Side-chain swaps in a minibinder against a Meloidogyne tetraphosphatase

The target was bis(5'-nucleosyl)-tetraphosphatase [asymmetrical] from Meloidogyne.

Target sequence: MSSVQPKIRGAGLLIYRKNANFVEYLLLQSSGIPHHWTPPKGHVDPGENEWQAAIREVKEESGIDANEKLTLIKDFKHEMFYYVNSELKRVTYWLAKANDINLQVKLSHEHLDFRWVKLSDALDLAGREEMKEMLTKADDYIEKNFGEFC

Starting binder sequence: DEEDDEDEFEYYMSQPYARSYEFLMMVLNQMEEQLRKYAAEGDEEAQELLREVRRLKRNNSPEKYEEVKELLRRVNKYLRRKRREAQQ

The predicted pose of the binder on its target:
Amino acid sequence: MSSVQPKIRGAGLLIYRKNANFVEYLLLQSSGIPHHWTPPKGHVDPGENEWQAAIREVKEESGIDANEKLTLIKDFKHEMFYYVNSELKRVTYWLAKANDINLQVKLSHEHLDFRWVKLSDALDLAGREEMKEMLTKADDYIEKNFGEFC
Amino acid sequence: DEEDDEDEFEYYMSQPYARSYEFLMMVLNQMEEQLRKYAAEGDEEAQELLREVRRLKRNNSPEKYEEVKELLRRVNKYLRRKRREAQQ
């Protein structure tokens, strides 16, 4: 049991924008009850890797063309693990910066709302400790690299 | 992604706090709120689901967790279909 492989693979992007001297993260609210909040993410499809899935899911869920509208920060990669009905799921997130603070978000029917939130509010909206860990690590990473690191 | 949404649903409903009376009442209230729109428009499926929600609200307890969970699956499936139709 020392090398357990995930049965379910997901991927997404933790997208931030910088407003003056503070950072805000993009969280989407699921249209499914009980309306939890996460960054845009989804399942890795057959024939694609996590990076490809993250780019596709961000477009599908938020309308954002990641390669055009975001600065993709490949050096920040976070994997979180949790069980879904006894099946191990891994969700891989990379960090991305909005190139324009006025980045447009266009939701699909799968989400009710989106919010750009500072760390403290993002932590309050996060429903699990693994997400809070990622958010905290990303916030530290951005501060350490001064956000000018595009 | 509908499959990812189903994963998240199963995860959240499996948590210890999801068995509390408070959580179950929150879920039932959300179901009722979401269904009222379509039921008021005359949708018979929404009207039937709303009757089921109201029955459980009148007599809810932690022991009815599995019933609430199953009803939530049906309500979420209905609402996703309705939202998809409205977006087209």
């Amino acid at each position: 049991m020392s090398s357990v492989q995930p049965k379910i693979r997901g991927a997404g992007l933790l997208i931030y924008r910088k407003n003056a001297n503070f950072v805000e993260y993009l969280l989407l609210q699921s249209s499914g009850i009980p309306h939890h909040w996460t960054p845009p993410k989804g399942h890795v499809d057959p024939g694609e890797n996590e990076w490809q899935a993250a780019i596709r899911e961000v477009k599908e869920e938020s309308g954002i063309d990641a390669n055009e509208k975001l600065t993709l920060i490949k050096d920040f990669k976070h994997e979180m693990f949790y069980y879904v009905n006894s099946e191990l799921k891994r969700v891989t997130y990379w960090l991305a910066k909005a190139n324009d603070i006025n980045l447009q978000v266009k939701l699909s029917h799968e989400h009710l709302d989106f919010r750009w939130v500072k760390l403290s509010d993002a932590l309050d909206l996060a429903g699990r400790e693994e997400m809070k860990e990622m958010l905290t690590k990303a916030d530290d990473y951005i501060e350490k690299n001064f956000g000018e690191f595009c | 992604d509908e499959e990812d949404d189903e994963d998240e649903f199963e995860y959240y409903m499996s948590q210890p706090y999801a068995r509390s009376y408070e959580f179950l009442m929150m879920v039932l209230n959300q179901m009722e709120e979401q269904l009222r729109k379509y039921a008021a428009e005359g949708d018979e499926e929404a009207q039937e689901l709303l009757r089921e929600v109201r029955r459980l609200k009148r007599n809810n307890s932690p022991e009815k967790y599995e019933e609430v969970k199953e009803l939530l699956r049906r309500v979420n499936k209905y609402l996703r279909r309705k939202r998809r139709e409205a977006q087209q």

All structures were predicted, and every effect came from comparing how the modelled interfaces scored, not from measurement.

The first design made the swap D7S in the binder's first helix and scored far below the starting sequence. D7 had rested against the target's I8, V84 and K89, with a salt bridge to K89 and a hydrogen bond to H43. Serine is shorter and uncharged, so losing a well-placed carboxylate probably removed an anchor. The variant could not be placed on the target with confidence, which left its own contacts unknown.

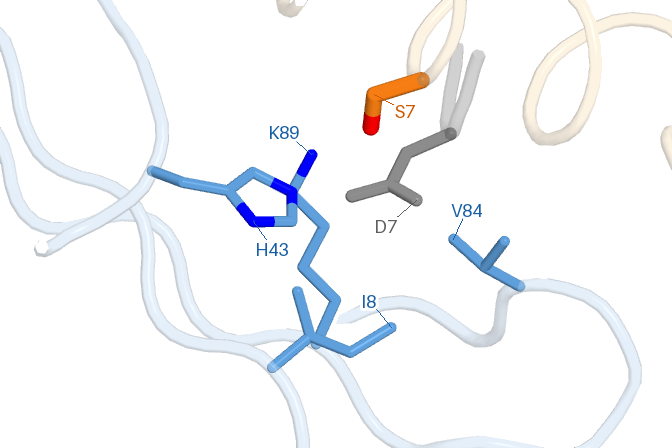
D7S laid onto the earlier design's pose, with the old side chain in gray, the new one in orange and target residues I8, H43, V84 and K89 in blue. Throughout, dashed lines are the polar contacts of just the one model drawn; the discussion ignores those that don't recur across predictions.

The second design combined E3A, Y11E and R83Y, and predicted affinity decreased sharply from the start. Binder Y11 had lain against the target's Y82 and R128. Glutamate there left R128, hydrogen-bonded to Y82, touched V84 and paired with K89. A3 lost the hydrogen bond to target H43, while Y83 lost one to the backbone of target S31 and reached L112. The binder's D1 also lost its bonds to target H43 and E61. Removing the aromatic ring at position 11 may have been costly, but no design tested that alone.

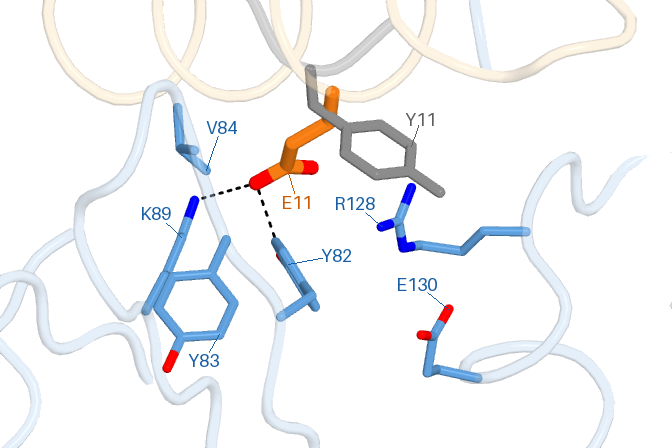
Y11E among target residues Y82, Y83, V84, K89, R128 and E130.

Y12E, made alone on the starting sequence, had a positive predicted effect. The tyrosine had leaned on target H36, whereas the glutamate lay against P34, and binder V27 gained contact with target I33. A smaller, acidic side chain may have fitted better beside this loop, with the target's R128 nearby, although it formed no salt bridge. This became the best design so far, and Y12E was carried forward.

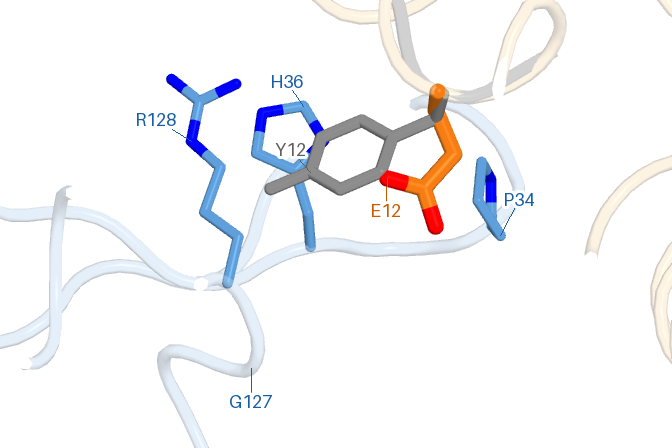
Y12E with target residues P34, H36, G127 and R128.

Adding S14G gave a design that scored far below the best so far. Neither serine nor glycine held a steady contact with the target. Elsewhere, binder E12 moved onto target H36 as E8 stopped packing against it, and binder V27 left target I33. Glycine makes a backbone more flexible and tends to weaken helices, so a plausible cause was a less stable first helix, which presented most of the binder's contacting acidic groups.

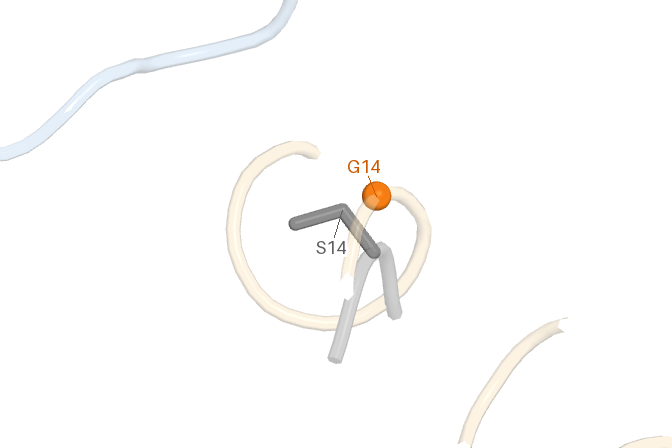
S14G, with no target residue close enough to be drawn.

The next design carried E8D, Q34S and R84K, and predicted affinity was essentially unchanged. Binder E8 had formed salt bridges with the target's K41, K89 and R128. The shorter aspartate no longer reached K89, but it kept K41 and R128 and hydrogen-bonded to H36 and Y82, suggesting that charge mattered more here than exact length. Binder position 34 only grazed target I33 and H35 before and after, and K84 met target H109 as the arginine had. The design was set aside.

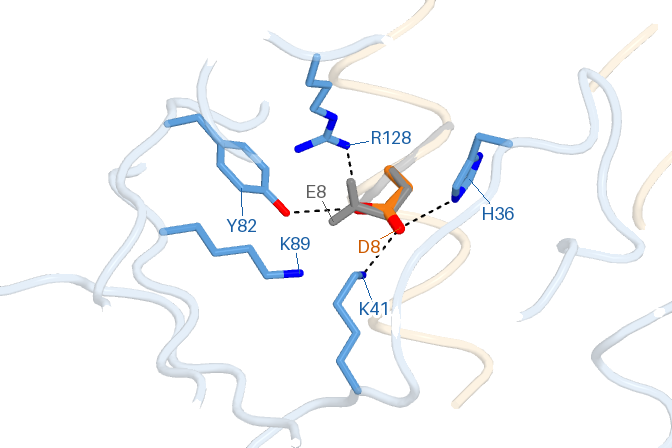
E8D surrounded by target residues H36, K41, Y82, K89 and R128.

On its own, E3A scored level with the best design so far. Alanine still touched target H43 but could not hydrogen-bond to it, so that bond appeared dispensable. The swap was not kept, but it now looked an unlikely sole cause of the second design's large drop.

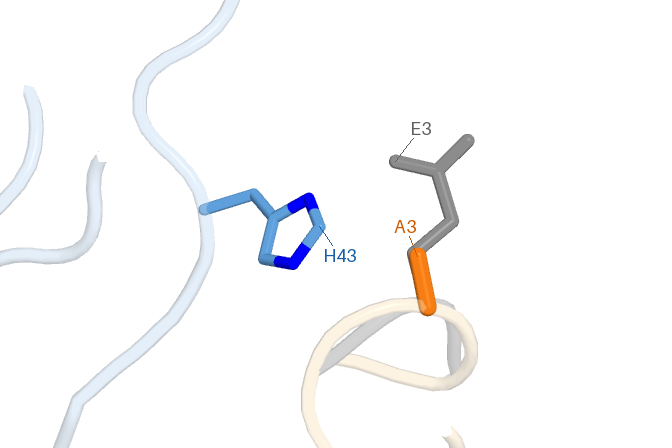
E3A beside target residue H43.

The single swap R84K had a neutral predicted effect. Arginine and lysine both offer a long, positively charged side chain, and each lay against target H109 from the binder's fourth helix. No other contacts changed, and the Y12E design remained the best so far.

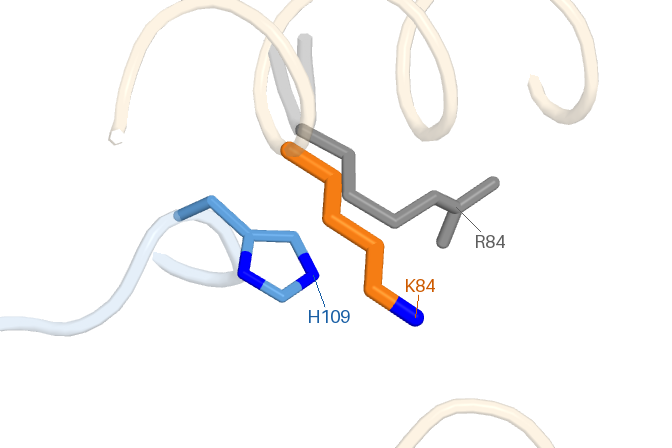
R84K beside target residue H109.

With E3A, D5Q and S14G together, the predicted effect was strongly negative. Locally, D5Q looked helpful: it removed a negative charge near target E110 and added hydrogen bonds to S30, S31 and the E110 backbone. A3 stayed against target H43, and G14 again had no lasting partner. Since S14G alone had caused a similarly large drop, the glycine was the likeliest cause, and the added hydrogen bonds did not make up for it.

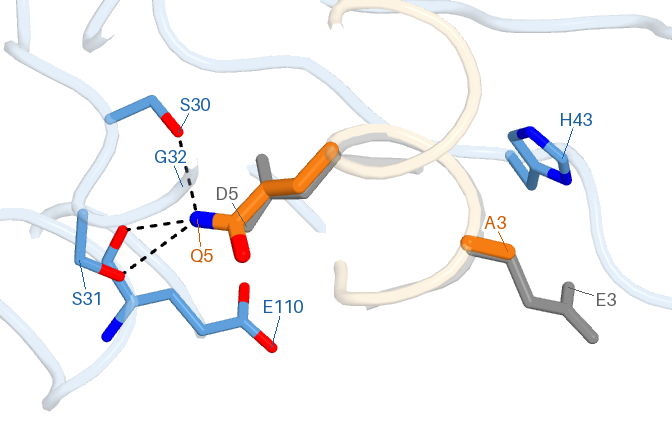
D5Q and E3A with target residues S30, S31, G32, H43 and E110.

The following design introduced F23Y, L72A and R84K, and predicted affinity increased. Each swapped residue actually touched the target less. Y23 only brushed target P34, where phenylalanine had packed, A72 gave up the leucine's contact with target I33, and K84 no longer held target H109. The gains lay elsewhere, as binder Y11 hydrogen-bonded to target E130 and binder Q30 settled against target P34 and bonded to its backbone.

The helices may have seated differently around the target's I33 and P34 loop. R84K had been neutral alone, which pointed toward F23Y, L72A or the combination without separating them. All three swaps joined Y12E in the new best design so far.

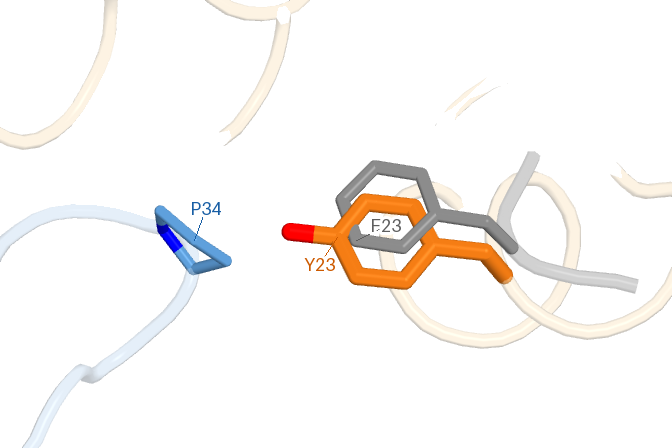
F23Y next to target residue P34.

A design with E3F, D5E and E8Y scored below this new reference. Tyrosine at binder position 8 lay against the target's H36, T38 and R128, but the salt bridges to K41, K89 and R128 and the hydrogen bond to Y82 were gone. F3 met target I8 and H43, and E5 exchanged a hydrogen bond to target S30 for contact with G32. Because aspartate had been tolerated at position 8, losing the charge in this basic site was a reasonable explanation, though the other swaps could have contributed.

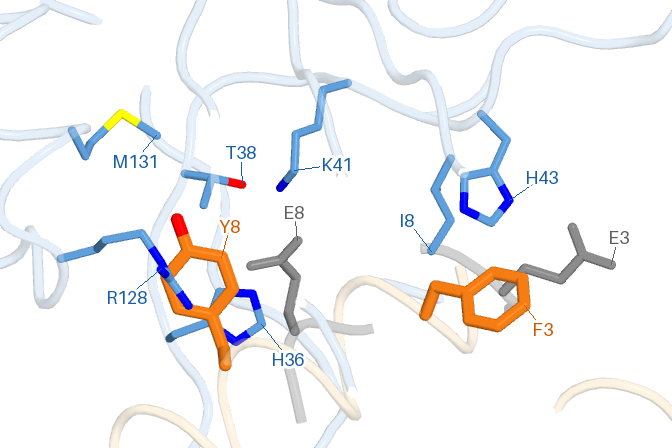
E8Y and E3F with target residues including I8, H36, T38, K41, H43 and R128.

Combining E3A, D5Q and N59S left predicted affinity about where it was. Q5 kept the aspartate's hydrogen bond to target S30 and added one to the E110 backbone, A3 still touched target H43, and position 59 in the third helix made no steady contact. Binder Y11 lost its bond to target E130, while binder Q30 moved its hydrogen bond from the backbone of target P34 to that of H35. Nothing was kept, but seeing E3A and D5Q tolerated here strengthened the case against their earlier companion, S14G.

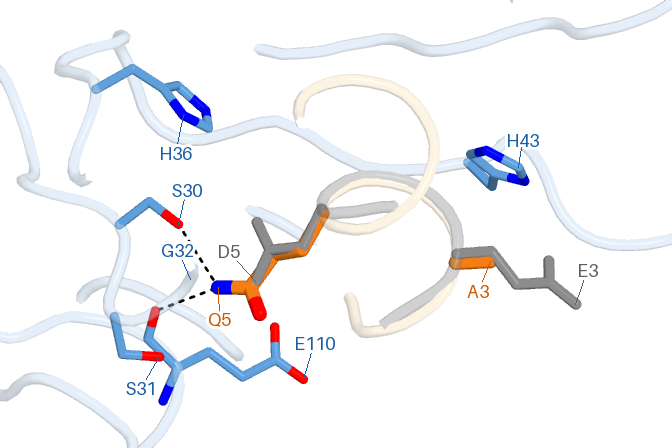
D5Q and E3A near target residues S30, S31, G32, H36, H43 and E110.

Q87A, near the binder's C terminus, scored about the same as the best design so far. Alanine contacted target H109 as glutamine had, so the longer side chain and its amide seemed to add little. Glutamine was retained.

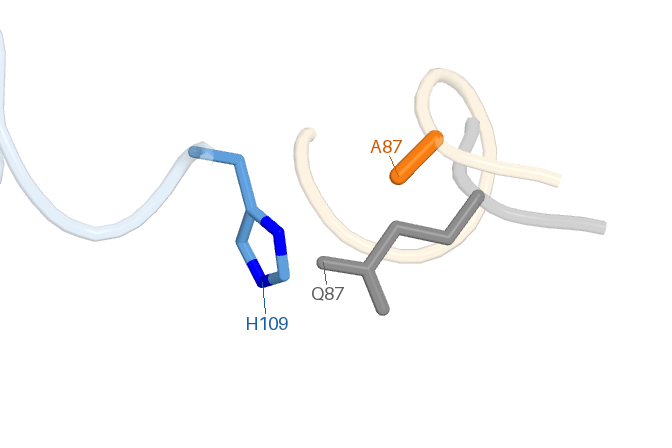
Q87A alongside target residue H109.

For E3V, E10D and E12P together, the predicted effect was negative. The binder shifted on the target: V3 lay against target E110 instead of H43, D10 lost the contact with target N85, and P12 left target P34 and only skimmed G127 and R128. Binder D1 also lost its hold on target G42 and H43. Proline lacks the backbone hydrogen that helical bonding needs, so it may have distorted the first helix, but its effect was not separated from the other two swaps.

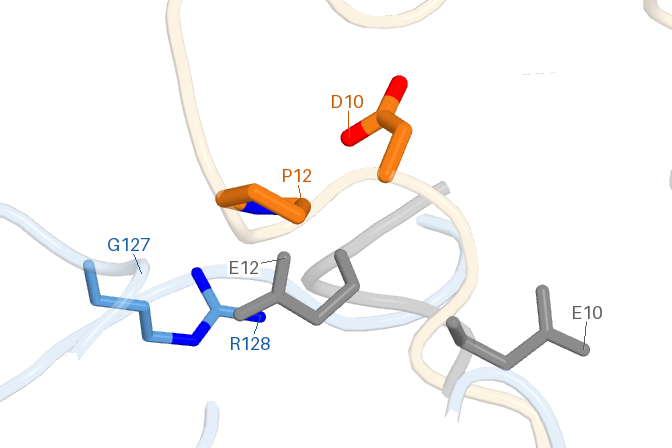
E12P and E10D with target residues G127 and R128, the old binder laid onto the new pose.

Swapping E33T in the second helix made no appreciable difference to predicted affinity. Neither residue engaged the target steadily, so the change in charge and shape had no interface contact to disturb.

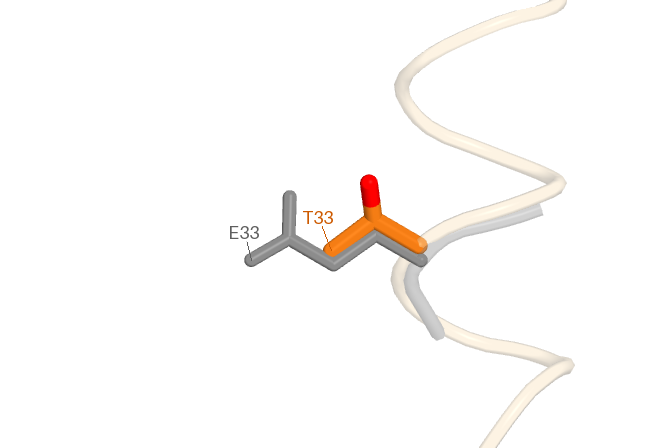
E33T, with no target residue near enough to show.

The E22P design scored on a par with the best so far. Binder position 22 had no stable contact with the target before or after. Proline was tolerated at this point in the second helix, perhaps because it lay near the helix's beginning, where proline is more easily accommodated. Neither this swap nor E33T was carried forward.

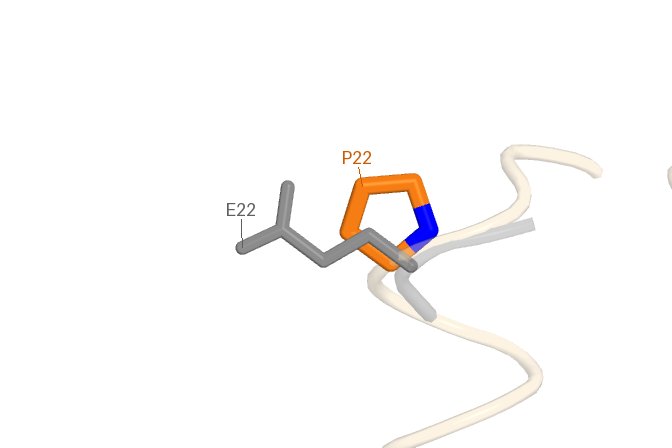
E22P, with no target residue within drawing distance.

At the binder's N terminus, D1S had a neutral predicted effect. Serine lost the packing against target G42 and H43 and the hydrogen bond to the H43 backbone, but it also removed a negative charge close to target E57. These changes may have offset each other. The bonds from the binder's backbone to target E61 and E110 persisted with either side chain, and D1 stayed.

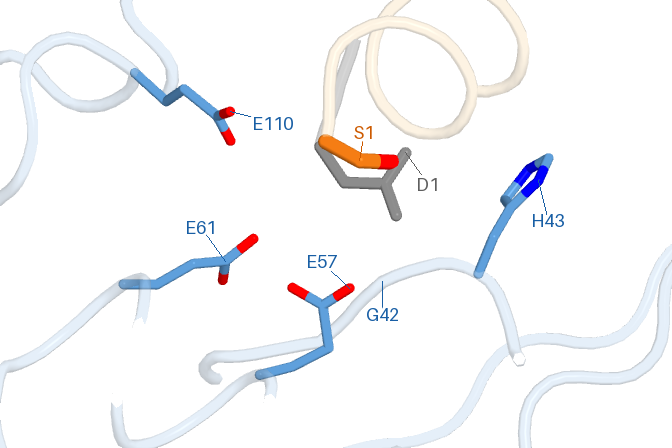
D1S among target residues G42, H43, E57, E61 and E110.

Predicted affinity held steady with E2A, E10K and V75Y. Valine at binder position 75 had scarcely reached target I33, whereas the larger tyrosine packed against I33 and H35 and hydrogen-bonded to H35. K10 touched target V84 in place of N85, and position 2 remained at the fringe of target E110. Meanwhile, binder Q34 and N76 lost packing against target H35 and I33, respectively, and binder Y11 lost its bond to target E130. The new contacts may simply have replaced old ones, and the swaps were not adopted.

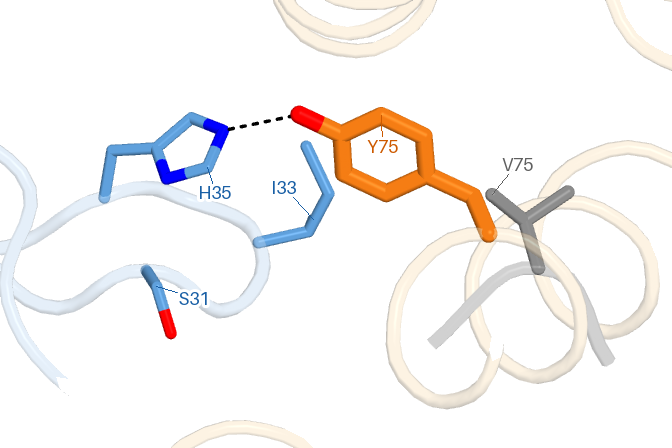
V75Y with target residues S31, I33 and H35.

A design carrying E3A, Q34S and E44P scored much the same as the best so far. A3 again touched target H43 without a hydrogen bond, the shorter S34 kept only a glancing contact with target I33 and H35, and position 44 in the third helix had no steady target partner as either residue. The packing of binder Q34 against target H35 therefore seemed expendable.

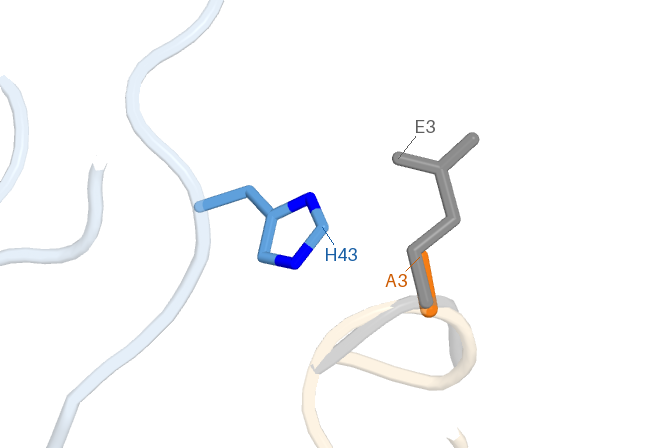
E3A next to target residue H43.

The best design overall was the one carrying Y12E, F23Y, L72A and R84K. It scored above the start, and its interface was predicted with confidence.

Final binder sequence: DEEDDEDEFEYEMSQPYARSYEYLMMVLNQMEEQLRKYAAEGDEEAQELLREVRRLKRNNSPEKYEEVKELARRVNKYLRRKRKEAQQ

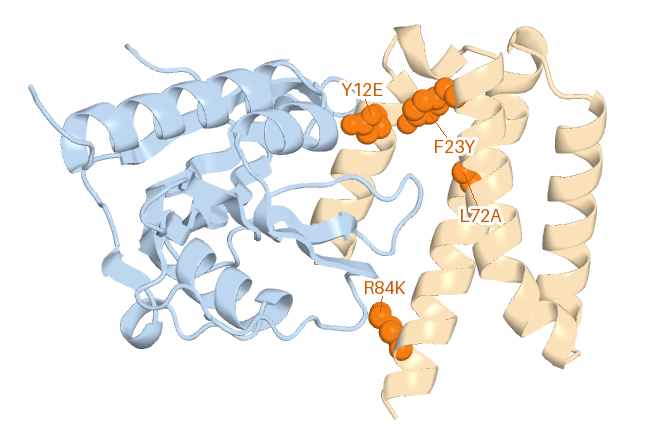
The whole final complex, with the target in pale blue, the binder in pale orange and the side chains that differ from the start as orange spheres.

The predictions favored a binder whose first helix presented acidic side chains to the target's K41, K89 and R128. Binder D7 had the clearest support, since serine alone there caused a large loss. Position 8 appeared to need a carboxylate, from either glutamate or aspartate, and D4 bridged to target K41 and K89 but was never varied. An aromatic residue at binder position 11, against target Y82 and R128, looked worth keeping, although that evidence came from a combined design. At position 12, glutamate was preferred to tyrosine.

The binder's Q30, M31 and N76 held the target loop from I33 to H35, with methionine packing and the amides bonding to its backbone, though none was swapped. Around that loop, the predictions favored Y23 and a small residue at position 72 as part of one set, and a design with more bulk at position 75 brought no gain. Binder positions 1, 3, 5, 34, 84 and 87 each tolerated at least one substitution, and extra hydrogen bonds did not reliably raise predicted affinity. The changes to avoid were removing the negative charge at position 7 and probably at 8, placing glycine at 14 and, less certainly, placing proline at 12.